# A nanobody against an aphid Alba-like protein

The binder covered a surface where a helix runs alongside a β-sheet in an Alba-like DNA/RNA-binding protein from aphids (Aphidomorpha). Hydrophobic side chains lay between helix and strands, bordered by charged and polar groups.

Target sequence, possibly a single domain: MSSLAASSETALVKEVFVSLKTPLKCHISRAVKHLELDNSILILNGLGKAIKNTIEIALQLQEKFQDTIIFDIQTSTAEIKDILEPLNEDDDYEGRTRSLSSIHIKISK

Starting nanobody (VHH): DVQLQASGGGSVQAGGSLRLSCVASQNISRNSFMGWYRQVPGSQRERVALILAGVSLYAGSVEGRFTISRDNAKNSIYLQMNNLKPEDSAVYYCRAGGRRNYWGQGTQVTVSS

Numbering is sequential along each chain and follows no antibody scheme. All structures and binding effects here, however believable, were computed rather than measured. Each variant was made from and compared with the reference, the best design up to that point.

At the outset, the binder's CDR2 lay against Lys52, Ile55 and Leu59 of the target helix, and framework Arg47 formed salt bridges with the target's Glu56 and Glu63. CDR1 and CDR3 reached toward the sheet.

## Variant 1: L52I

The binder's Leu52, in CDR2, packed against the target's Ile55, Ile73 and Ile103, bridging helix and sheet. With isoleucine there, computed binding went down, and the mutation was dropped.

Ile52 kept the target's Ile55 and Ile73 but lost Ile103. Elsewhere, the binder's Val55 gained the target's Ile51, while Arg47 lost its salt bridge to Glu63. Branching closer to the backbone probably left isoleucine less able to reach across the patch.

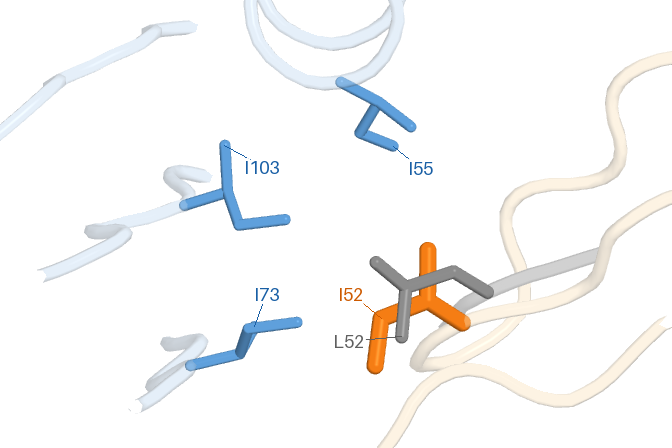
L52I beside target Ile55, Ile73 and Ile103, with the old side chain gray, the new one orange and target residues blue. In every panel, a dashed line is a polar contact in that particular model; the text counts only contacts that most of the models share.

## Variant 2: V55W

Val55 of CDR2 rested on the target's Lys52 and Ile55. Tryptophan left predicted binding about the same, so valine stayed.

The indole exchanged the target's Lys52 for Ile51, Thr75 and Ser101, while keeping Ile55. The binder's Asn101 gained a hydrogen bond to the target's Gln62, but Arg99 lost its salt bridge to Asp72. Gains and losses apparently cancelled.

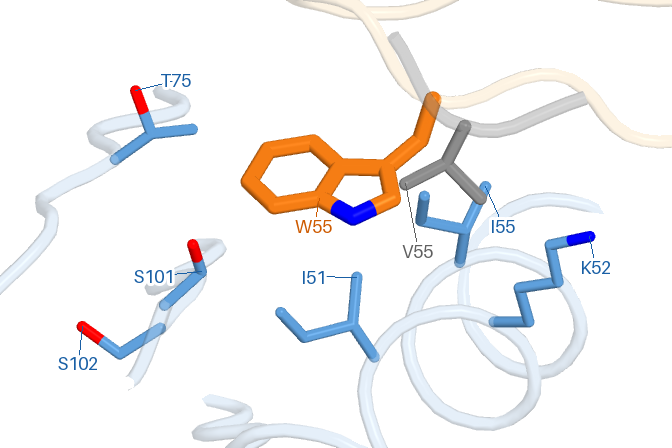
V55W with target Ile51, Lys52, Ile55, Thr75, Ser101 and Ser102.

## Variant 3: F33Y

Phe33 in CDR1 only grazed the target's Leu59 and Phe71. Adding a hydroxyl improved the modelled interface greatly, and this variant became the reference.

Tyr33 packed on the target's Leu59, Gln62 and Phe71 and hydrogen-bonded to Gln62. The binder's Tyr37 now bonded to and packed on the target's Glu63, and Gly98 paired its backbone with that of Phe71. Hydrogen bonds from the binder's Asn31 to Thr75 and Arg95 to Gln62 disappeared. Tyrosine seemed suited to this boundary, offering a ring to the hydrophobic residues and a hydroxyl to their polar neighbour.

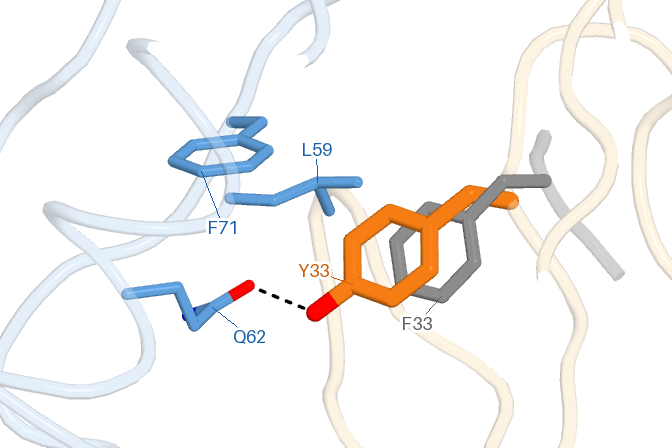
F33Y with target Leu59, Gln62 and Phe71.

## Variant 4: N31F

Asn31 of CDR1 lay against the target's Ile73. The phenylalanine variant underperformed badly in silico and was discarded.

Phe31 found no lasting partner. The binder's Tyr37 lost the target's Glu63, and a backbone hydrogen bond between the binder's Arg99 and the target's Phe71 vanished. Such scattered losses suggested a shift in how the nanobody sat.

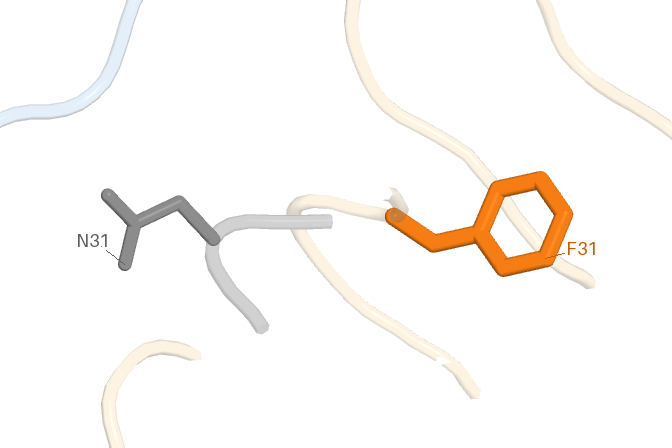
N31F, with the old binder superposed on the new pose and no target residue near enough to draw.

## Variant 5: N101V

The binder's Asn101, in CDR3, hydrogen-bonded to the backbone of Ile69 in a target loop. Valine was predicted to bind much worse, and asparagine was retained.

Val101 merely brushed the target's Gln62 and Asp67. Again the binder's Tyr37 lost Glu63 and its Arg99 lost the backbone bond to Phe71. A valine side chain cannot form hydrogen bonds, so the mutation probably removed an anchor for CDR3.

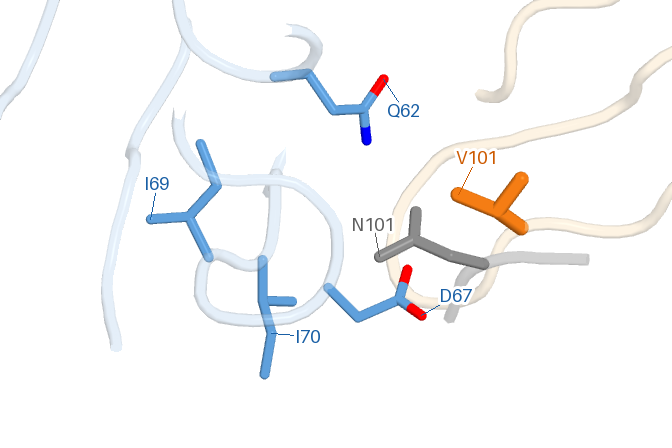
N101V with target Gln62, Asp67, Ile69 and Ile70.

## Variant 6: L52F

The binder's Leu52, still packed on the target's Ile55, Ile73 and Ile103, was next replaced by phenylalanine. This was predicted to stabilize the complex, and it joined F33Y in the reference.

Phe52 kept those partners and added the target's Leu59, Phe71 and Ile105. The binder's Asn101 gained a hydrogen bond to Gln62 and packing on Asp67, although its Leu57 left the target's Lys52. The larger ring evidently filled a hollow between helix and sheet that leucine, and isoleucine more so, had left partly empty.

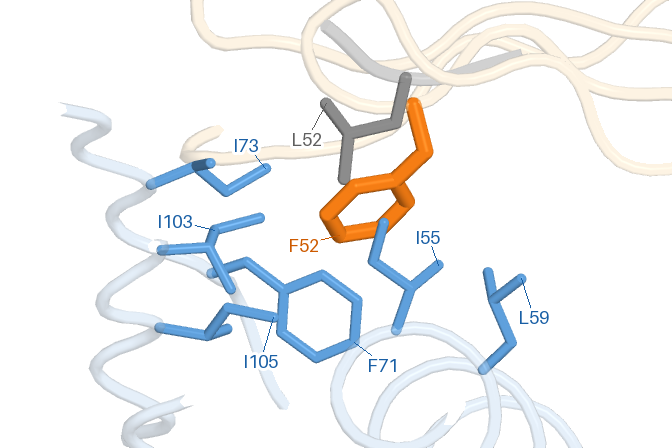
L52F among target Ile55, Leu59, Phe71, Ile73, Ile103 and Ile105.

## Variant 7: N31L

In this reference, the binder's Asn31 made only glancing contact with the target's Ile73 and Gln74. Leucine sent computed binding sharply down and was rejected.

Leu31 held no steady contact. The binder's Tyr33 lost its packing on Leu59, Tyr37 lost its bond to Glu63, and Arg95 traded a salt bridge with the target's Asp67 for a hydrogen bond to Gln62. Leucine is close to asparagine in size, so polarity may have mattered more than bulk.

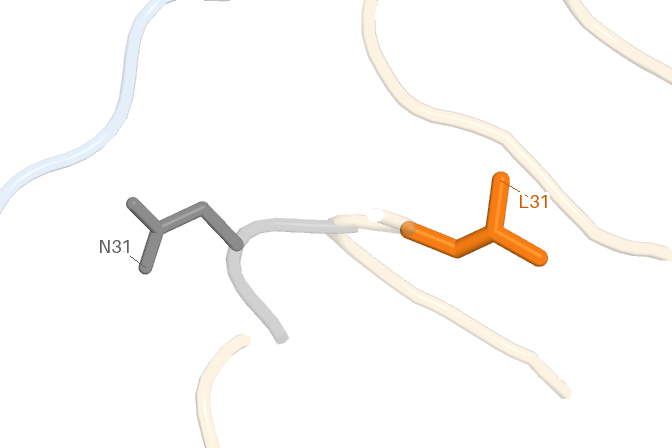
N31L, with the old binder superposed on the new pose and no target residue within drawing range.

## Variant 8: G98K

Gly98 in CDR3 formed a main-chain hydrogen bond with the target's Phe71. On mutation to lysine, the modelled interface deteriorated severely, and the reference stood.

The variant could not be placed reliably on the target, so its contacts were unknown. Glycine may have allowed a close approach to the strand, or a backbone conformation, that lysine could not match.

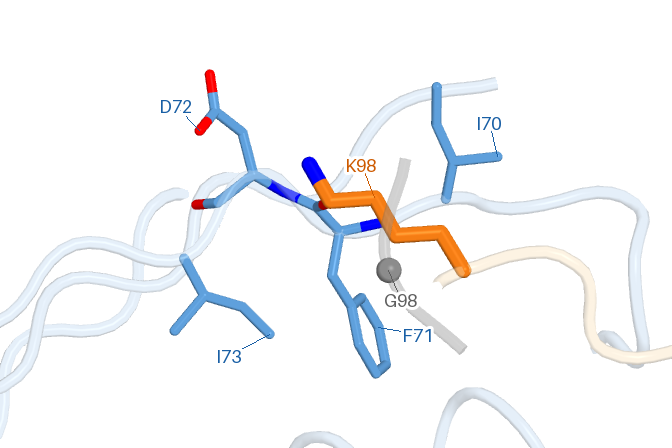
G98K superposed on the earlier pose, with target Ile70, Phe71, Asp72 and Ile73.

## Variant 9: N31F

Phenylalanine was tried again at binder position 31, now with Phe52 present and Asn31 just skimming the target's Ile73 and Gln74. The variant was predicted to bind far worse and was set aside.

Phe31 again had no stable partner. The binder's Tyr37 lost its bond to Glu63, and Asn101 lost Gln62 and Asp67. Fuller packing at position 52 evidently did not compensate.

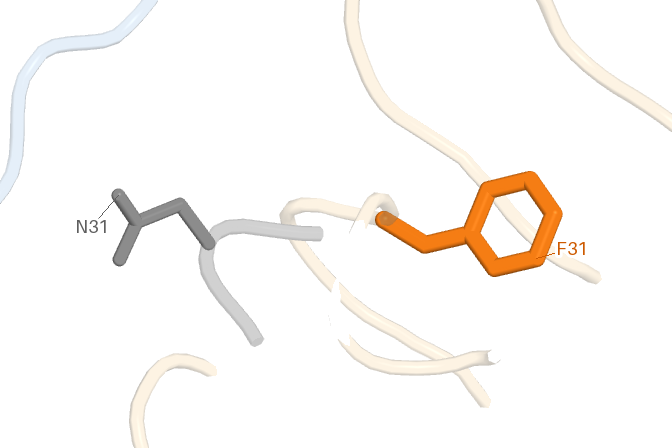
N31F, with the old binder overlaid on the new pose and no target residue close enough to show.

## Variant 10: S32G

Ser32 in CDR1 lay at the fringe of the target's Ile73. Glycine performed about equally in silico and was not adopted.

Gly32 made the same faint contact, and the binder's Tyr33 gained packing on the target's Gln62. The serine side chain apparently contributed little.

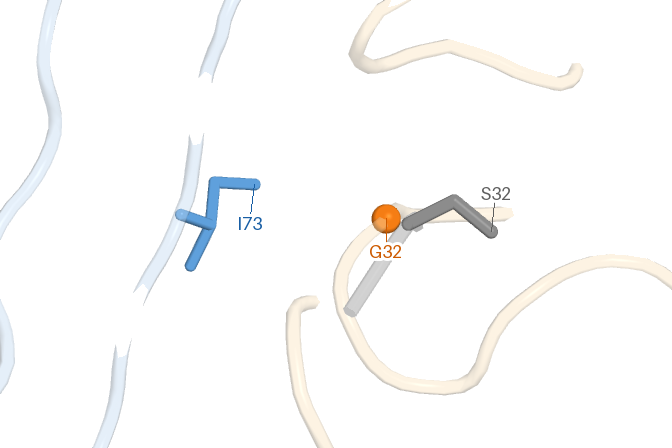
S32G beside target Ile73.

## Variant 11: S56P

Ser56 in CDR2 had only marginal contact with the target's Lys52. With proline, computed binding went up, and the mutation was carried into the reference.

Pro56 was just as peripheral, and no new contact explained the gain. Proline restricts the backbone and may have steadied the segment between the binder's Val55 and Leu57, both of which rested on the target helix.

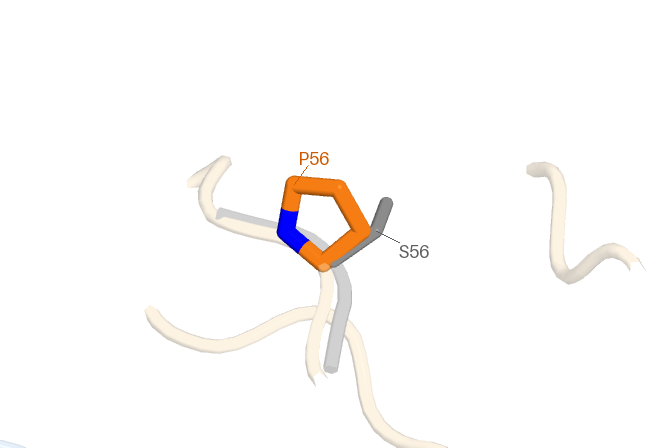
S56P, with no target residue near enough to draw.

## Variant 12: A53M

Ala53 of CDR2 lightly touched the target's Ile73, Thr75 and Ile103. Methionine was predicted to destabilize the complex strongly, so alanine remained.

No trustworthy binding geometry emerged. The space above the sheet may have been too shallow for a long side chain, even a hydrophobic one.

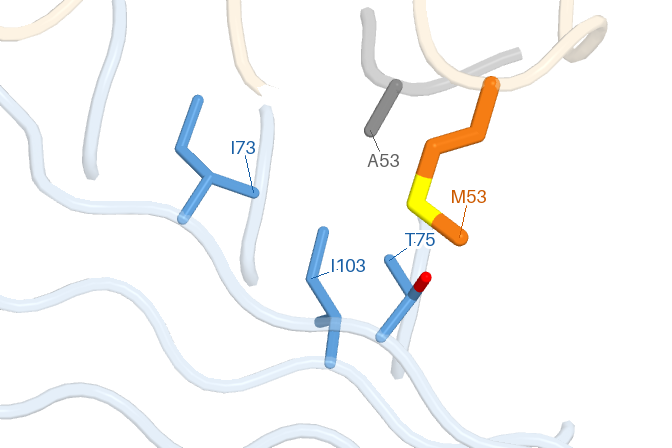
A53M superposed on the earlier pose, with target Ile73, Thr75 and Ile103.

## Variant 13: G98K

The binder's Gly98, still paired with the backbone of the target's Phe71, was changed to lysine in the Pro56 background. This variant fell far short of the reference in silico and was abandoned.

Once more the placement was uncertain, consistent with a local need for glycine that a change in CDR2 could not relieve.

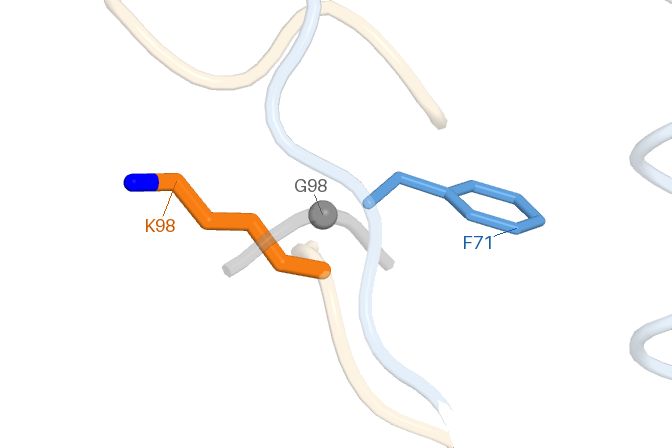
G98K superposed on the earlier pose, with target Phe71.

## Variant 14: N31L

Leucine was retested in place of the binder's Asn31, which now packed on the target's Ile73. The modelled interface deteriorated markedly, and the mutation was not kept.

Leu31 made no persistent contact. The binder's Tyr33 lost packing on Leu59 and Phe71, and Tyr37 lost its bond to Glu63. Asparagine's own modest contacts hardly explained the cost of either hydrophobic replacement; it may have helped to shape CDR1.

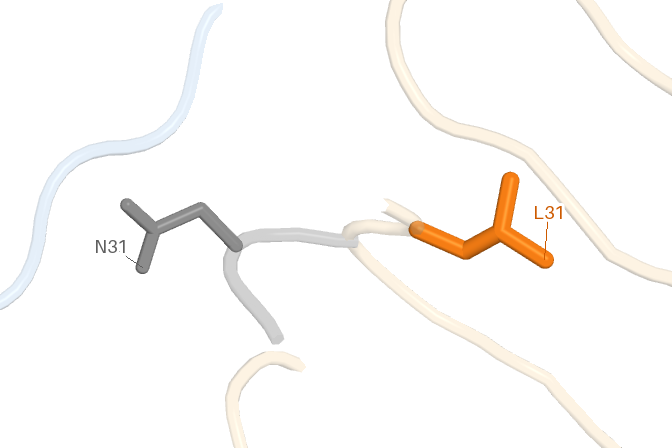
N31L, with the old binder overlaid on the new pose and no target residue close enough to draw.

## Variant 15: F52D

The binder's Phe52 sat among the target's Ile55, Leu59, Phe71, Ile73, Ile103 and Ile105. With aspartate, computed binding dropped steeply, and phenylalanine was kept.

The complex had no well-defined arrangement. Aspartate would leave the hollow unfilled and bring a charge among nonpolar side chains, probably at a heavy cost in desolvation.

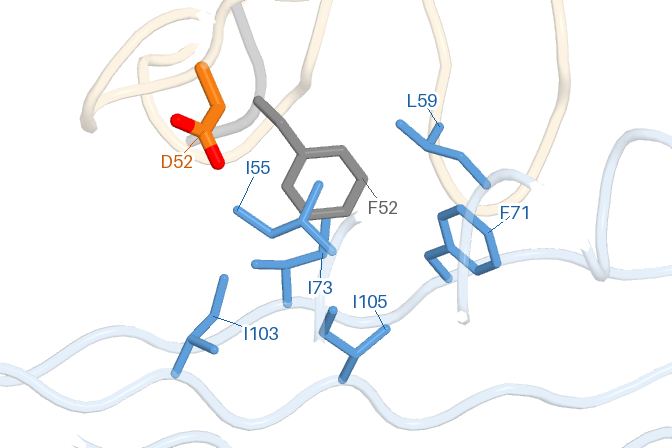
F52D superposed on the earlier pose, with target Ile55, Leu59, Phe71, Ile73, Ile103 and Ile105.

## Variant 16: R95F

Arg95 of CDR3 formed a salt bridge with the target's Asp67. Phenylalanine was predicted to bind much worse and was passed over.

Phe95 packed on the target's Gln62. The binder's Asn101 gained a hydrogen bond to Asp67 but lost the one to Gln62, and Arg99 lost its backbone bond to Phe71 and its packing on Asp72. Removing the charge pair probably loosened CDR3 along the strand.

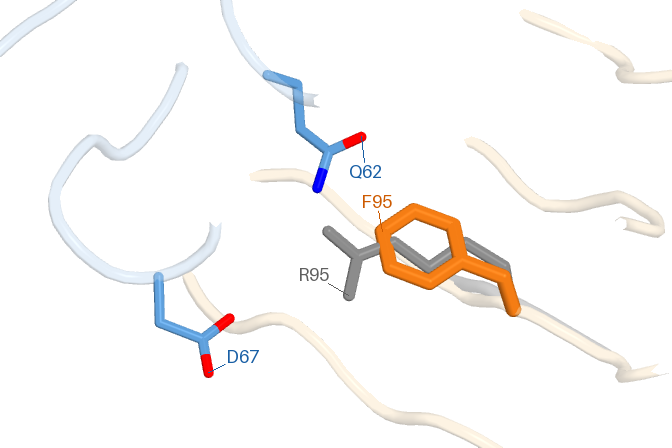
R95F with target Gln62 and Asp67.

## Variant 17: R99Y

Arg99 in CDR3 paired its backbone with the target's Phe71, and both packed on and formed a salt bridge with Asp72. The tyrosine variant underperformed in silico, leaving the reference unchanged.

Tyr99 only skimmed the target's Ile70 and Phe71. A neutral ring apparently could not replace a long, positive side chain beside the aspartate.

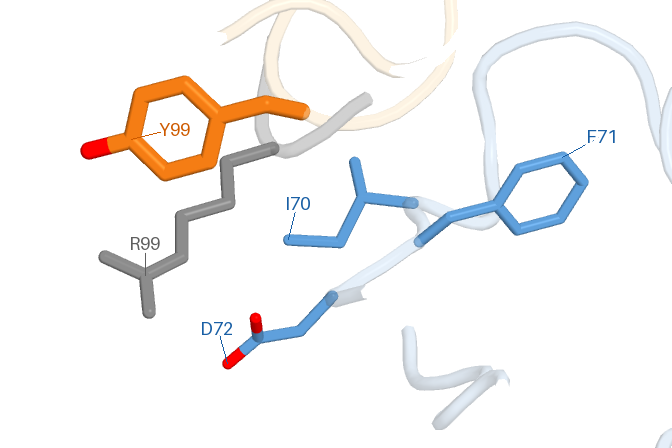
R99Y with target Ile70, Phe71 and Asp72.

## Variant 18: R99N

The binder's Arg99, with the same hold on the target's Phe71 and Asp72, was changed to asparagine. This was predicted to destabilize the complex substantially, and arginine stayed.

Asn99 packed on the target's Ile70 and bonded to the backbone of Phe71, but did not engage Asp72. The binder's Asn31 gained a bond to the Ile73 backbone, while Tyr37 lost Glu63 and Arg95 lost its salt bridge to Asp67. Both replacements of Arg99 gave up Asp72; these wider losses may explain why asparagine cost more.

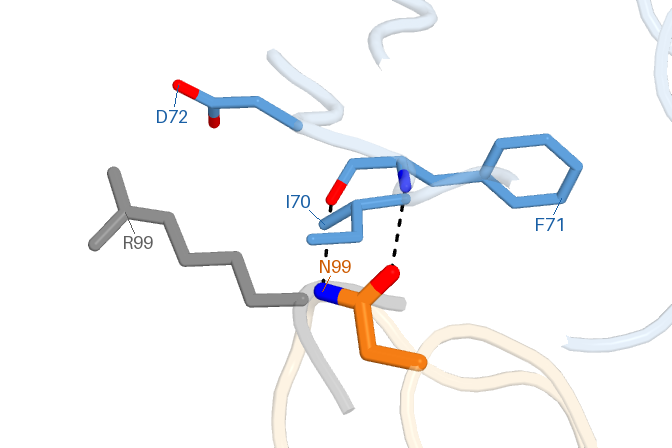
R99N with target Ile70, Phe71 and Asp72.

## The resulting design

The best design, variant 11, combined F33Y, L52F and S56P. It was predicted to bind far better than the starting nanobody, with a confidently modelled interface.

Final sequence: DVQLQASGGGSVQAGGSLRLSCVASQNISRNSYMGWYRQVPGSQRERVALIFAGVPLYAGSVEGRFTISRDNAKNSIYLQMNNLKPEDSAVYYCRAGGRRNYWGQGTQVTVSS

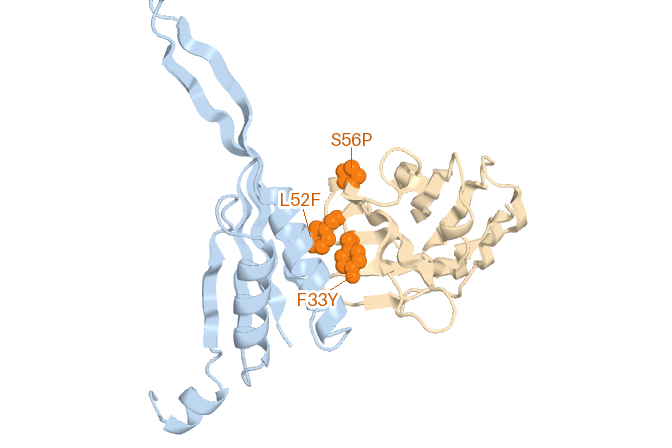
The final complex, with the target pale blue, the binder pale orange and side chains that differ from the start as orange spheres.

## What the predictions favored

At the centre, the predictions favored an aromatic ring at binder position 52, filling the hydrophobic hollow between the target's helix and sheet, and tyrosine at 33, covering the target's Leu59 and Phe71 while bonding to Gln62. The binder's Leu50, Val55 and Leu57 completed the packing on the helix, and proline was preferred at 56.

Around this core, the models favored polar partners: arginines at binder positions 95 and 99 for the target's Asp67 and Asp72, and asparagine at 101 for Gln62 and the Ile69 backbone. Framework Tyr37 and Arg47 served the helix glutamates, though neither was varied.

The predictions argued against isoleucine or aspartate at binder position 52, hydrophobic replacements at 31, 95 and 101, neutral ones at 99, and long side chains in place of Ala53 or Gly98. Positions 32 and 55 tolerated the mutations tried, without computed benefit.